Mutating a minibinder against ParE

The target is the plasmid stabilization protein ParE from Capnocytophaga.

Target sequence: MEEYEVILSSLANKEWLKVIDWYNDKREGLGFEVFDEIDEYLKRLKTLPYINRIVEGEIRLSTTPRFHFGIFYTVKTNTVFVIGIHNLREDYQDILRRI

Starting binder: QDYSEAIQLGVNGYFVAENKEELEDAFRLAVYKLSRENPKFKENSEPLVDELLEFSEKNLKKKKKKSDEELEKEFKKIIEKYE

Predicted starting complex, target first:
């Protein structure tokens, strides 16, 4: 069909930066690998916005296989709004209340 | 606000910004992406982000706003200074 525009909220953007910094502190260059994985899964949402299940209300969750991050998003007319990027090994209940 | 359109087109990002602080965060992420291939962007990240912000604020104050393609070219010119 058509491509959806994928837009991150300001909070999701801050979370992505924090995750990148955290992994770079673990090992130089690891933040780039995290960036690339999250970026890949964001790009998939441009054509497959409904591929992932709803986990709460209208919030859908894309999970990344290597670093185990969750991309929390909603879908509206021609737009994917990313509301959170979070490590799924930690509590993420606050993200589910952001809508 | 108009900030989100400038970011999406200029640095090929997935960003929404409604104020200067949010726009700065968006540029920091975009510059981080650039530093992946060229360490000079990592060394110069602060001045590059500042220049991108300055340009974006000046463009928002203009009566005639540039097209998406014009904005992308201007952002690329700024980025090239730091290669």
């Amino acid at each position: 069909m058509e491509e959806y525009e994928v837009i991150l909220s300001s909070l999701a953007n801050k979370e992505w930066l924090k995750v990148i910094d955290w992994y770079n502190d673990k090992r130089e260059g690891l933040g780039f690998e995290v960036f690339d994985e999250i970026d890949e899964y964001l790009k998939r949402l441009k054509t497959l916005p409904y591929i992932n299940r709803i986990v709460e209300g209208e919030i859908r969750l894309s999970t990344t296989p290597r670093f185990h991050f969750g991309i929390f998003y909603t879908v509206k007319t021609n737009t994917v709004f990313v509301i959170g990027i979070h490590n799924l090994r930690e509590d993420y209940q606050d993200i589910l209340r952001r809508i | 606000q108009d900030y989100s359109e400038a970011i999406q087109l200029g640095v090929n990002g997935y960003f929404v910004a409604e104020n200067k602080e949010e726009l700065e965060d968006a540029f920091r992420l975009a510059v981080y992406k650039l530093s992946r291939e060229n360490p000079k962007f990592k060394e110069n990240s602060e001045p590059l982000v500042d220049e991108l912000l300055e340009f974006s604020e000046k463009n928002l104050k203009k009566k005639k706003k540039k097209s998406d393609e014009e904005l992308e070219k201007e952002f690329k010119k700024i980025i090239e200074k730091y290669e």

Every structure and binding outcome here is a prediction from a computed model, not a measurement.

Round 1. Problem: What does Y32S, in the binder's second helix, do to the starting template? Solution: The predicted effect is negative. Y32 rests against target I20, G31, F32 and F35 and hydrogen-bonds to target N24 and the F32 backbone. With serine, the binder cannot be placed reliably, probably because so small a side chain leaves this largely hydrophobic patch uncovered. The template keeps Y32.

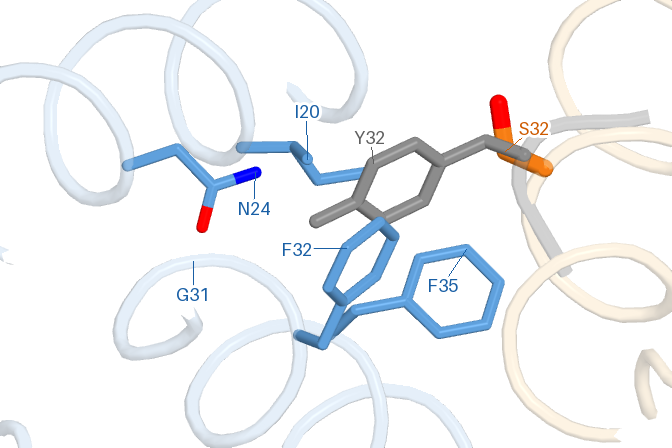
Y32S beside target I20, N24, G31, F32 and F35, with the old side chain gray, the new one orange and target residues blue. Each close-up shows one of several predicted models, with close polar atoms joined by dashes; only those that persist from model to model count as bonds in the text.

Round 2. Problem: How does L9F, in the first helix, fare? Solution: The mutant is a better predicted binder and becomes the template. Neither leucine nor phenylalanine holds a steady contact with the target, so local contacts do not explain the gain. Elsewhere, binder K33 acquires a salt bridge to target D39, which may contribute.

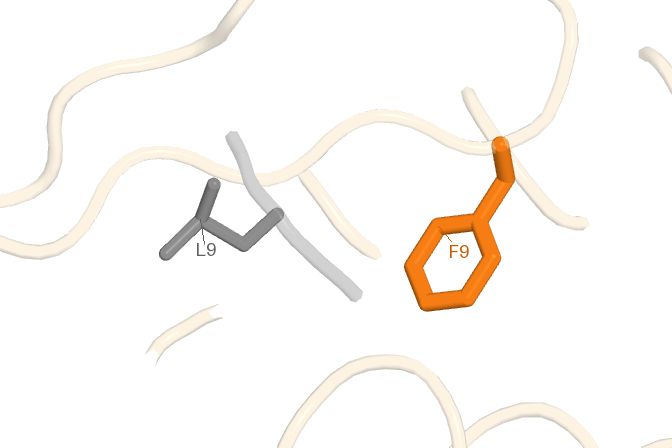
L9F, with the old binder laid onto the new pose and no target residue close enough to draw.

Round 3. Problem: What follows when F55Y adds a hydroxyl in the third helix? Solution: The mutation is predicted to be neutral and is not kept. Neither ring engages the target. Other contacts are traded: binder L29 and K42 pick up target N13 and F32, respectively, while binder V11 and N12 lose some contacts.

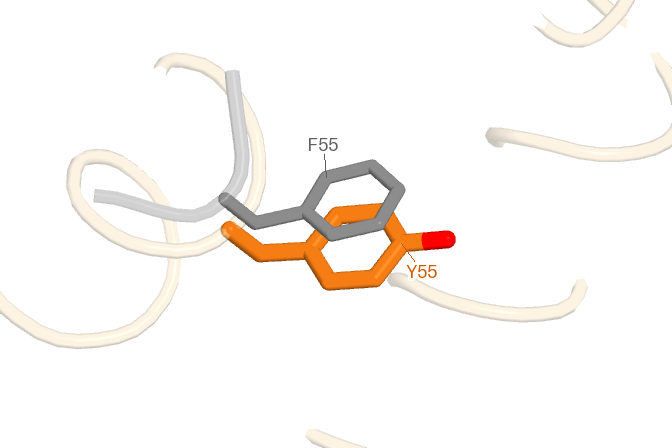
F55Y, with no target residue near enough to show.

Round 4. Problem: How does E22I, in the second helix, compare with the template? Solution: Predicted binding is about the same, so E22 stays. Isoleucine still lies against target S10 but cannot make glutamate's hydrogen bond to it. The pose shifts, bringing binder E5 near both the attractive K43 and the repulsive D39 of the target. Gains and losses may offset each other.

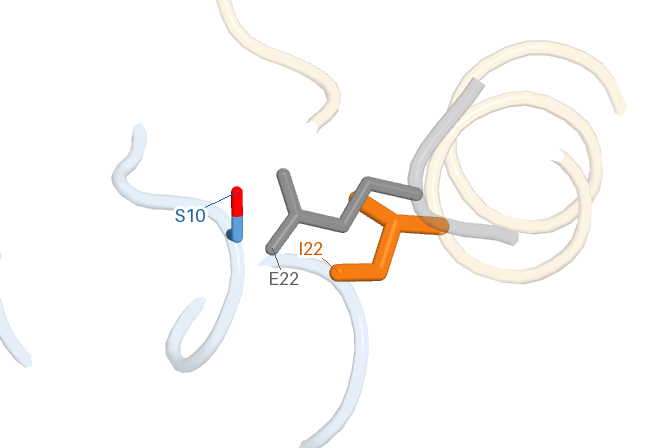
E22I next to target S10.

Round 5. Problem: What happens when L29R puts a charge in the middle of the second helix? Solution: The predicted effect is strongly negative, and L29 stays. Leucine nestles among target W16, L17 and F35, whereas arginine yields no dependable pose. Burying a long, charged side chain among these hydrophobic residues is likely to be costly.

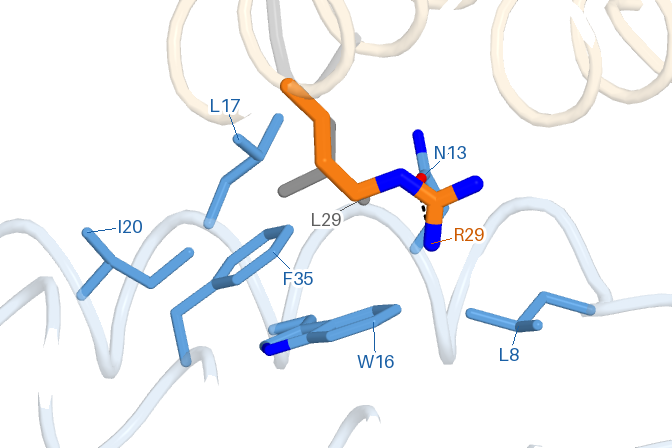
L29R among target L8, N13, W16, L17, I20 and F35.

Round 6. Problem: What comes of lengthening an acid in the second helix with D25E? Solution: The mutant is a poorer predicted binder and is set aside. D25 forms a salt bridge with target K14 and touches target L17. Glutamate touches both but loses the bridge, suggesting that the charge must sit at the right distance from the backbone.

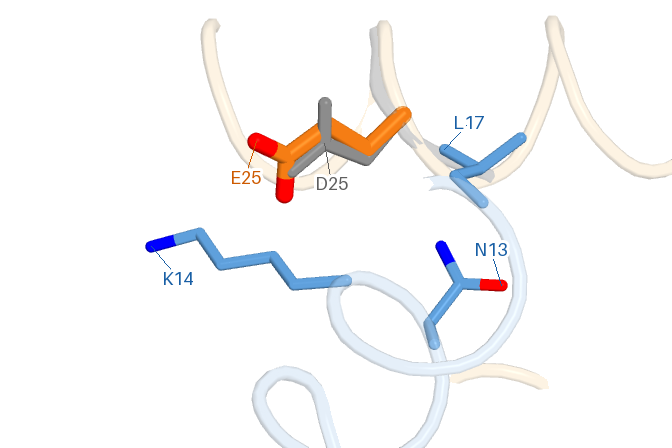
D25E with target N13, K14 and L17.

Round 7. Problem: What does removing a hydroxyl with Y14F, in the first helix, do? Solution: The predicted effect is neutral, and the template is unchanged. Both residues lie against target E5 and make backbone-to-backbone hydrogen bonds with target V6 and L8, none of which requires the hydroxyl. A new salt bridge from binder K42 to target E28 brings no evident advantage.

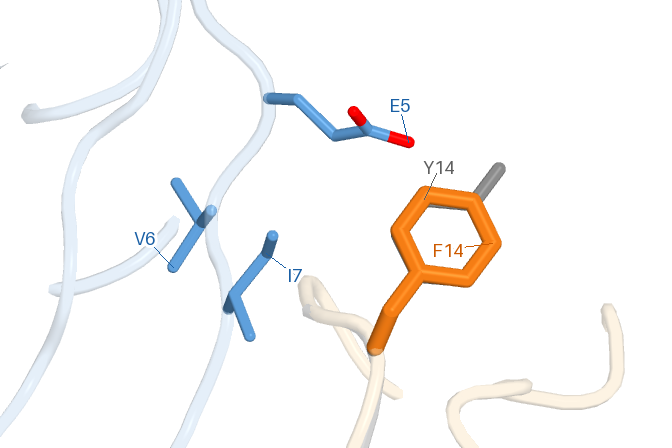
Y14F alongside target E5, V6 and I7.

Round 8. Problem: How does the charge reversal E46K, in the third helix, turn out? Solution: It is predicted to be neutral and is not carried forward. Neither side chain has a lasting target contact, which probably explains the tolerance. Added contacts elsewhere, binder F15 with target W16 and binder R28 with target D21, make no clear difference.

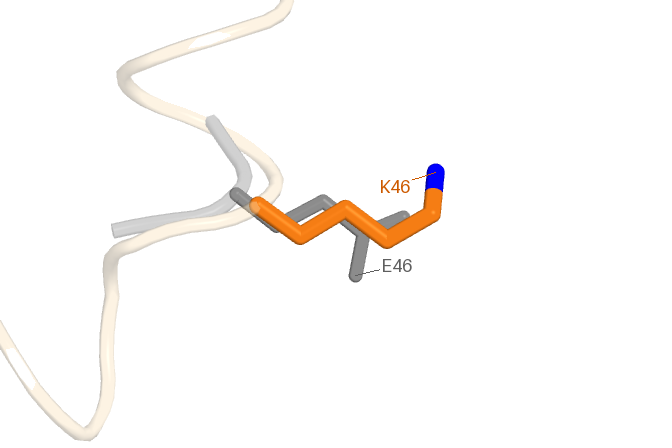
E46K, with no target residue within drawing range.

Round 9. Problem: What if D25T puts an uncharged, branched residue in the second helix? Solution: The mutation is predicted to be deleterious, so D25 remains. Threonine touches target N13, K14 and L17 but cannot form aspartate's salt bridge with K14. Binder V11 and N12 also lose contacts. As with D25E, packing alone seems a poor substitute for the ion pair.

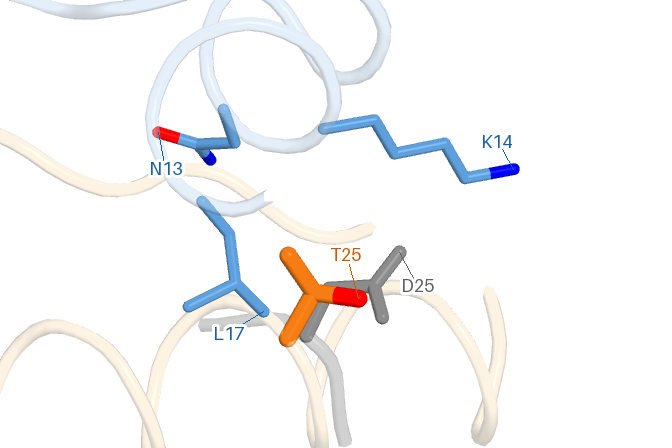
D25T with target N13, K14 and L17.

Round 10. Problem: How does the design respond to R36Q, near the end of the second helix? Solution: The predicted effect is negative, and R36 is retained. Arginine lies along target F32 and D36 and forms a salt bridge with the latter. With glutamine, no trustworthy complex emerges, plausibly because the shorter, neutral side chain cannot supply that pairing.

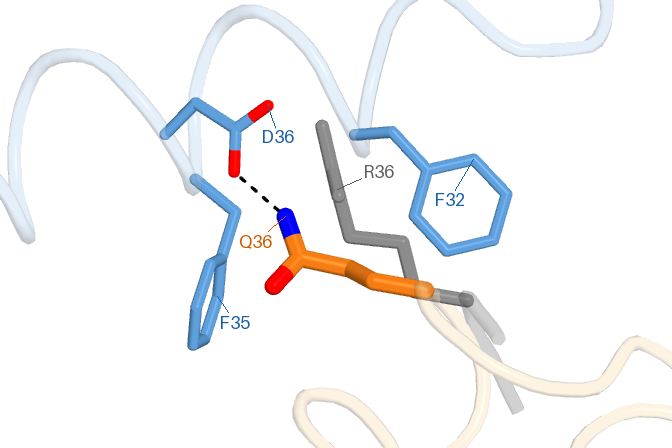
R36Q near target F32, F35 and D36.

Round 11. Problem: What does R36N do at the same position? Solution: This mutant is a poorer predicted binder than the template and is dropped. Asparagine still reaches target F32 but loses both the packing and the salt bridge with target D36. The two amide substitutions together suggest a need for length and positive charge here.

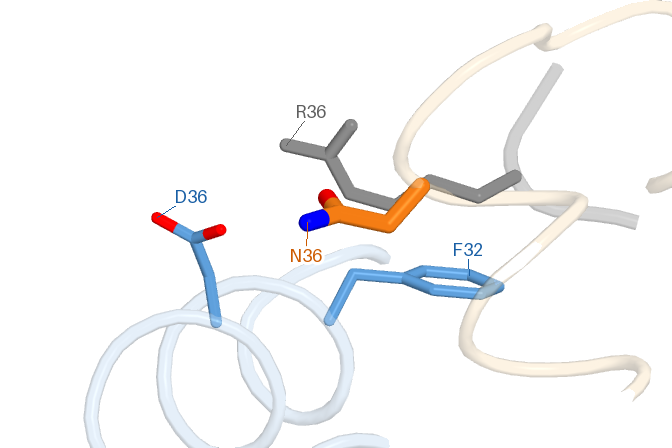
R36N near target F32 and D36.

Round 12. Problem: What results from exchanging rings with Y32H, in the second helix? Solution: The exchange is predicted to be deleterious, and tyrosine stays. The binder adopts a different pose, where histidine touches target F32 and F35 and hydrogen-bonds to target D36. Tyrosine's contacts with target I20, N24 and G31 are gone. A smaller, more polar ring appears to cover this patch less well.

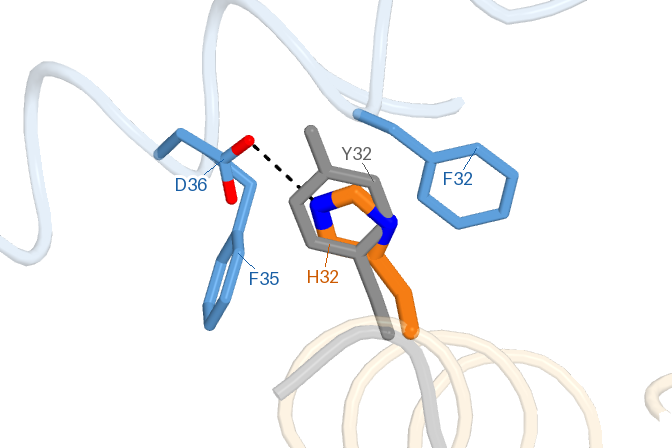
Y32H with target F32, F35 and D36, the old binder laid onto the new pose.

Round 13. Problem: What is the effect of A26S, in the second helix? Solution: The predicted effect is negative, so the template keeps alanine. A26 only grazes target N13, and serine forms a hydrogen bond to it. However, binder V11 loses its contact with target F35, and binder N12 its hydrogen bonds to target D39. These losses may outweigh the new bond.

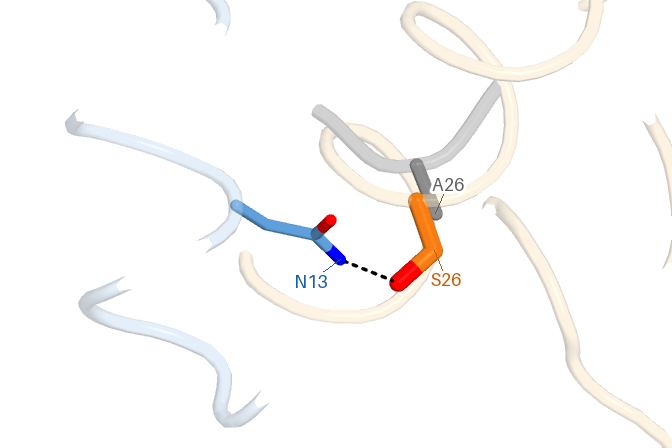
A26S next to target N13.

Round 14. Problem: How does L29Y, an aromatic substitution in the second helix, fare? Solution: It gives a poorer predicted binder and is discarded. The pose shifts, and tyrosine meets target F32, F35 and D36, hydrogen-bonding to the last, while leucine's contacts with target W16 and L17 disappear. Taken with L29R, this suggests that the site suits a compact, nonpolar side chain.

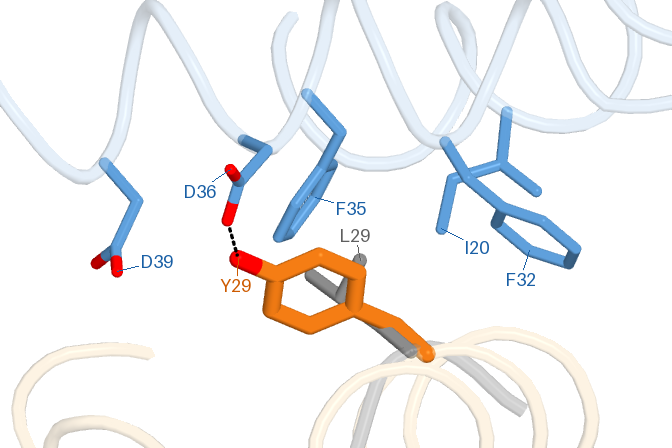
L29Y with target I20, F32, F35, D36 and D39, the old binder laid onto the new pose.

Round 15. Problem: What comes of shortening an acid early in the second helix with E21D? Solution: The mutation is predicted to be neutral, and E21 stays. Glutamate's salt bridge to target K14 is lost, and aspartate finds no steady partner. That bridge seems dispensable, perhaps because binder D25 also pairs with the same lysine.

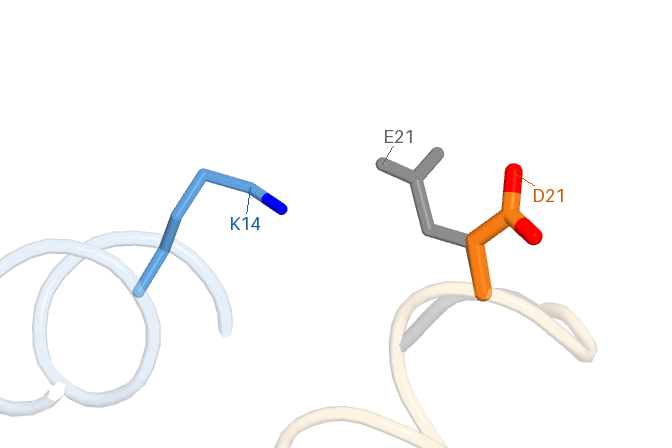
E21D near target K14.

Round 16. Problem: What happens when Y14W enlarges the ring in the first helix? Solution: The predicted effect is strongly positive, and the mutant becomes the template. Tryptophan makes no consistent target contact, giving up tyrosine's packing against target E5 and backbone bonds to target V6 and L8. The pose shifts: binder F9 now lies against target L8 and W16, and binder E5 forms a salt bridge with target K43, while binder V11 and N12 lose contacts with target F35 and D39. The benefit probably comes from this rearrangement, though the contacts do not show why tryptophan prompts it.

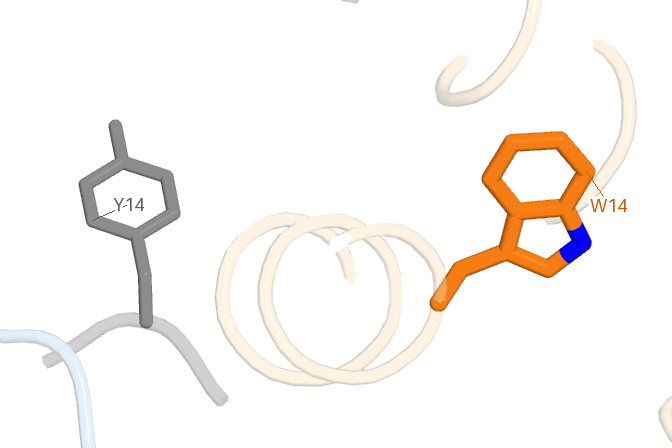
Y14W, with the old binder laid onto the new pose and no target residue close enough to draw.

Round 17. Problem: How does K42I, in the third helix, compare with the template? Solution: The predicted effect is neutral, and K42 is kept. Lysine and isoleucine both lean on target F32, so either hydrocarbon chain seems adequate, with little role for the charge.

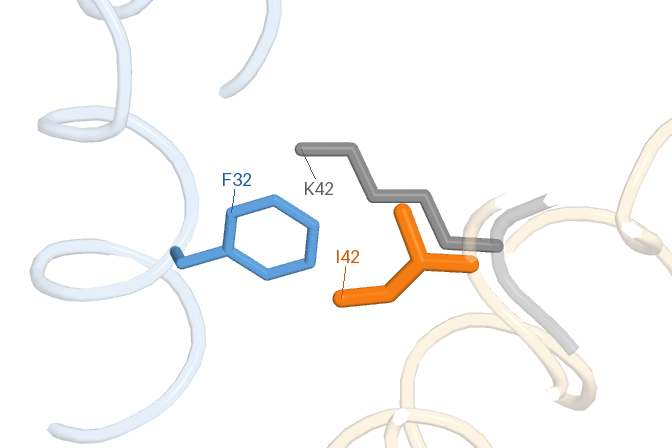
K42I against target F32.

The best design overall is the template from round 16, carrying L9F and Y14W. It is a far better predicted binder than the starting design, and its interface is modelled with confidence.

Final binder: QDYSEAIQFGVNGWFVAENKEELEDAFRLAVYKLSRENPKFKENSEPLVDELLEFSEKNLKKKKKKSDEELEKEFKKIIEKYE

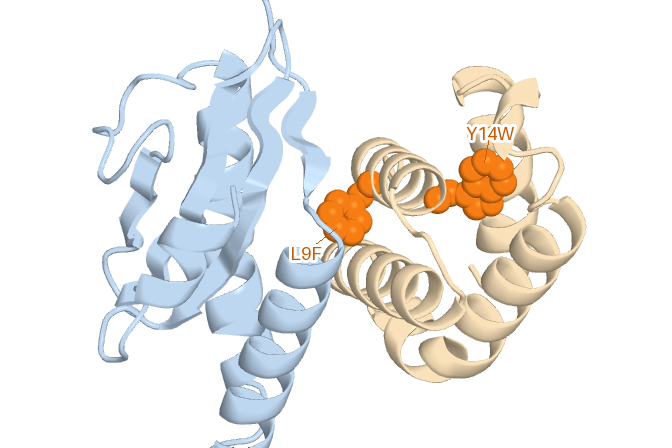
The whole final complex, with the target pale blue, the binder pale orange and the side chains changed by L9F and Y14W as orange spheres.

The predictions favor a binder whose second helix covers ParE's hydrophobic surface, with a salt bridge on either side. Binder position 29 is best with a compact, nonpolar leucine against target W16 and L17, and position 32 with a large aromatic tyrosine across target L17, I20, F32 and F35. Flanking these, the short acid D25 pairs with target K14, and the long, basic R36 with target D36. In the first helix, the favored combination is F9 with W14, in a pose where F9 reaches target L8 and W16 and tryptophan appears to act indirectly.

Binder positions 21, 22, 42, 46 and 55 each tolerate the one substitution tried. The predictions disfavor charge or extra bulk at 29, smaller polar residues at 32, serine at 26, and replacements that break the salt bridges at 25 or 36, even one as conservative as D25E.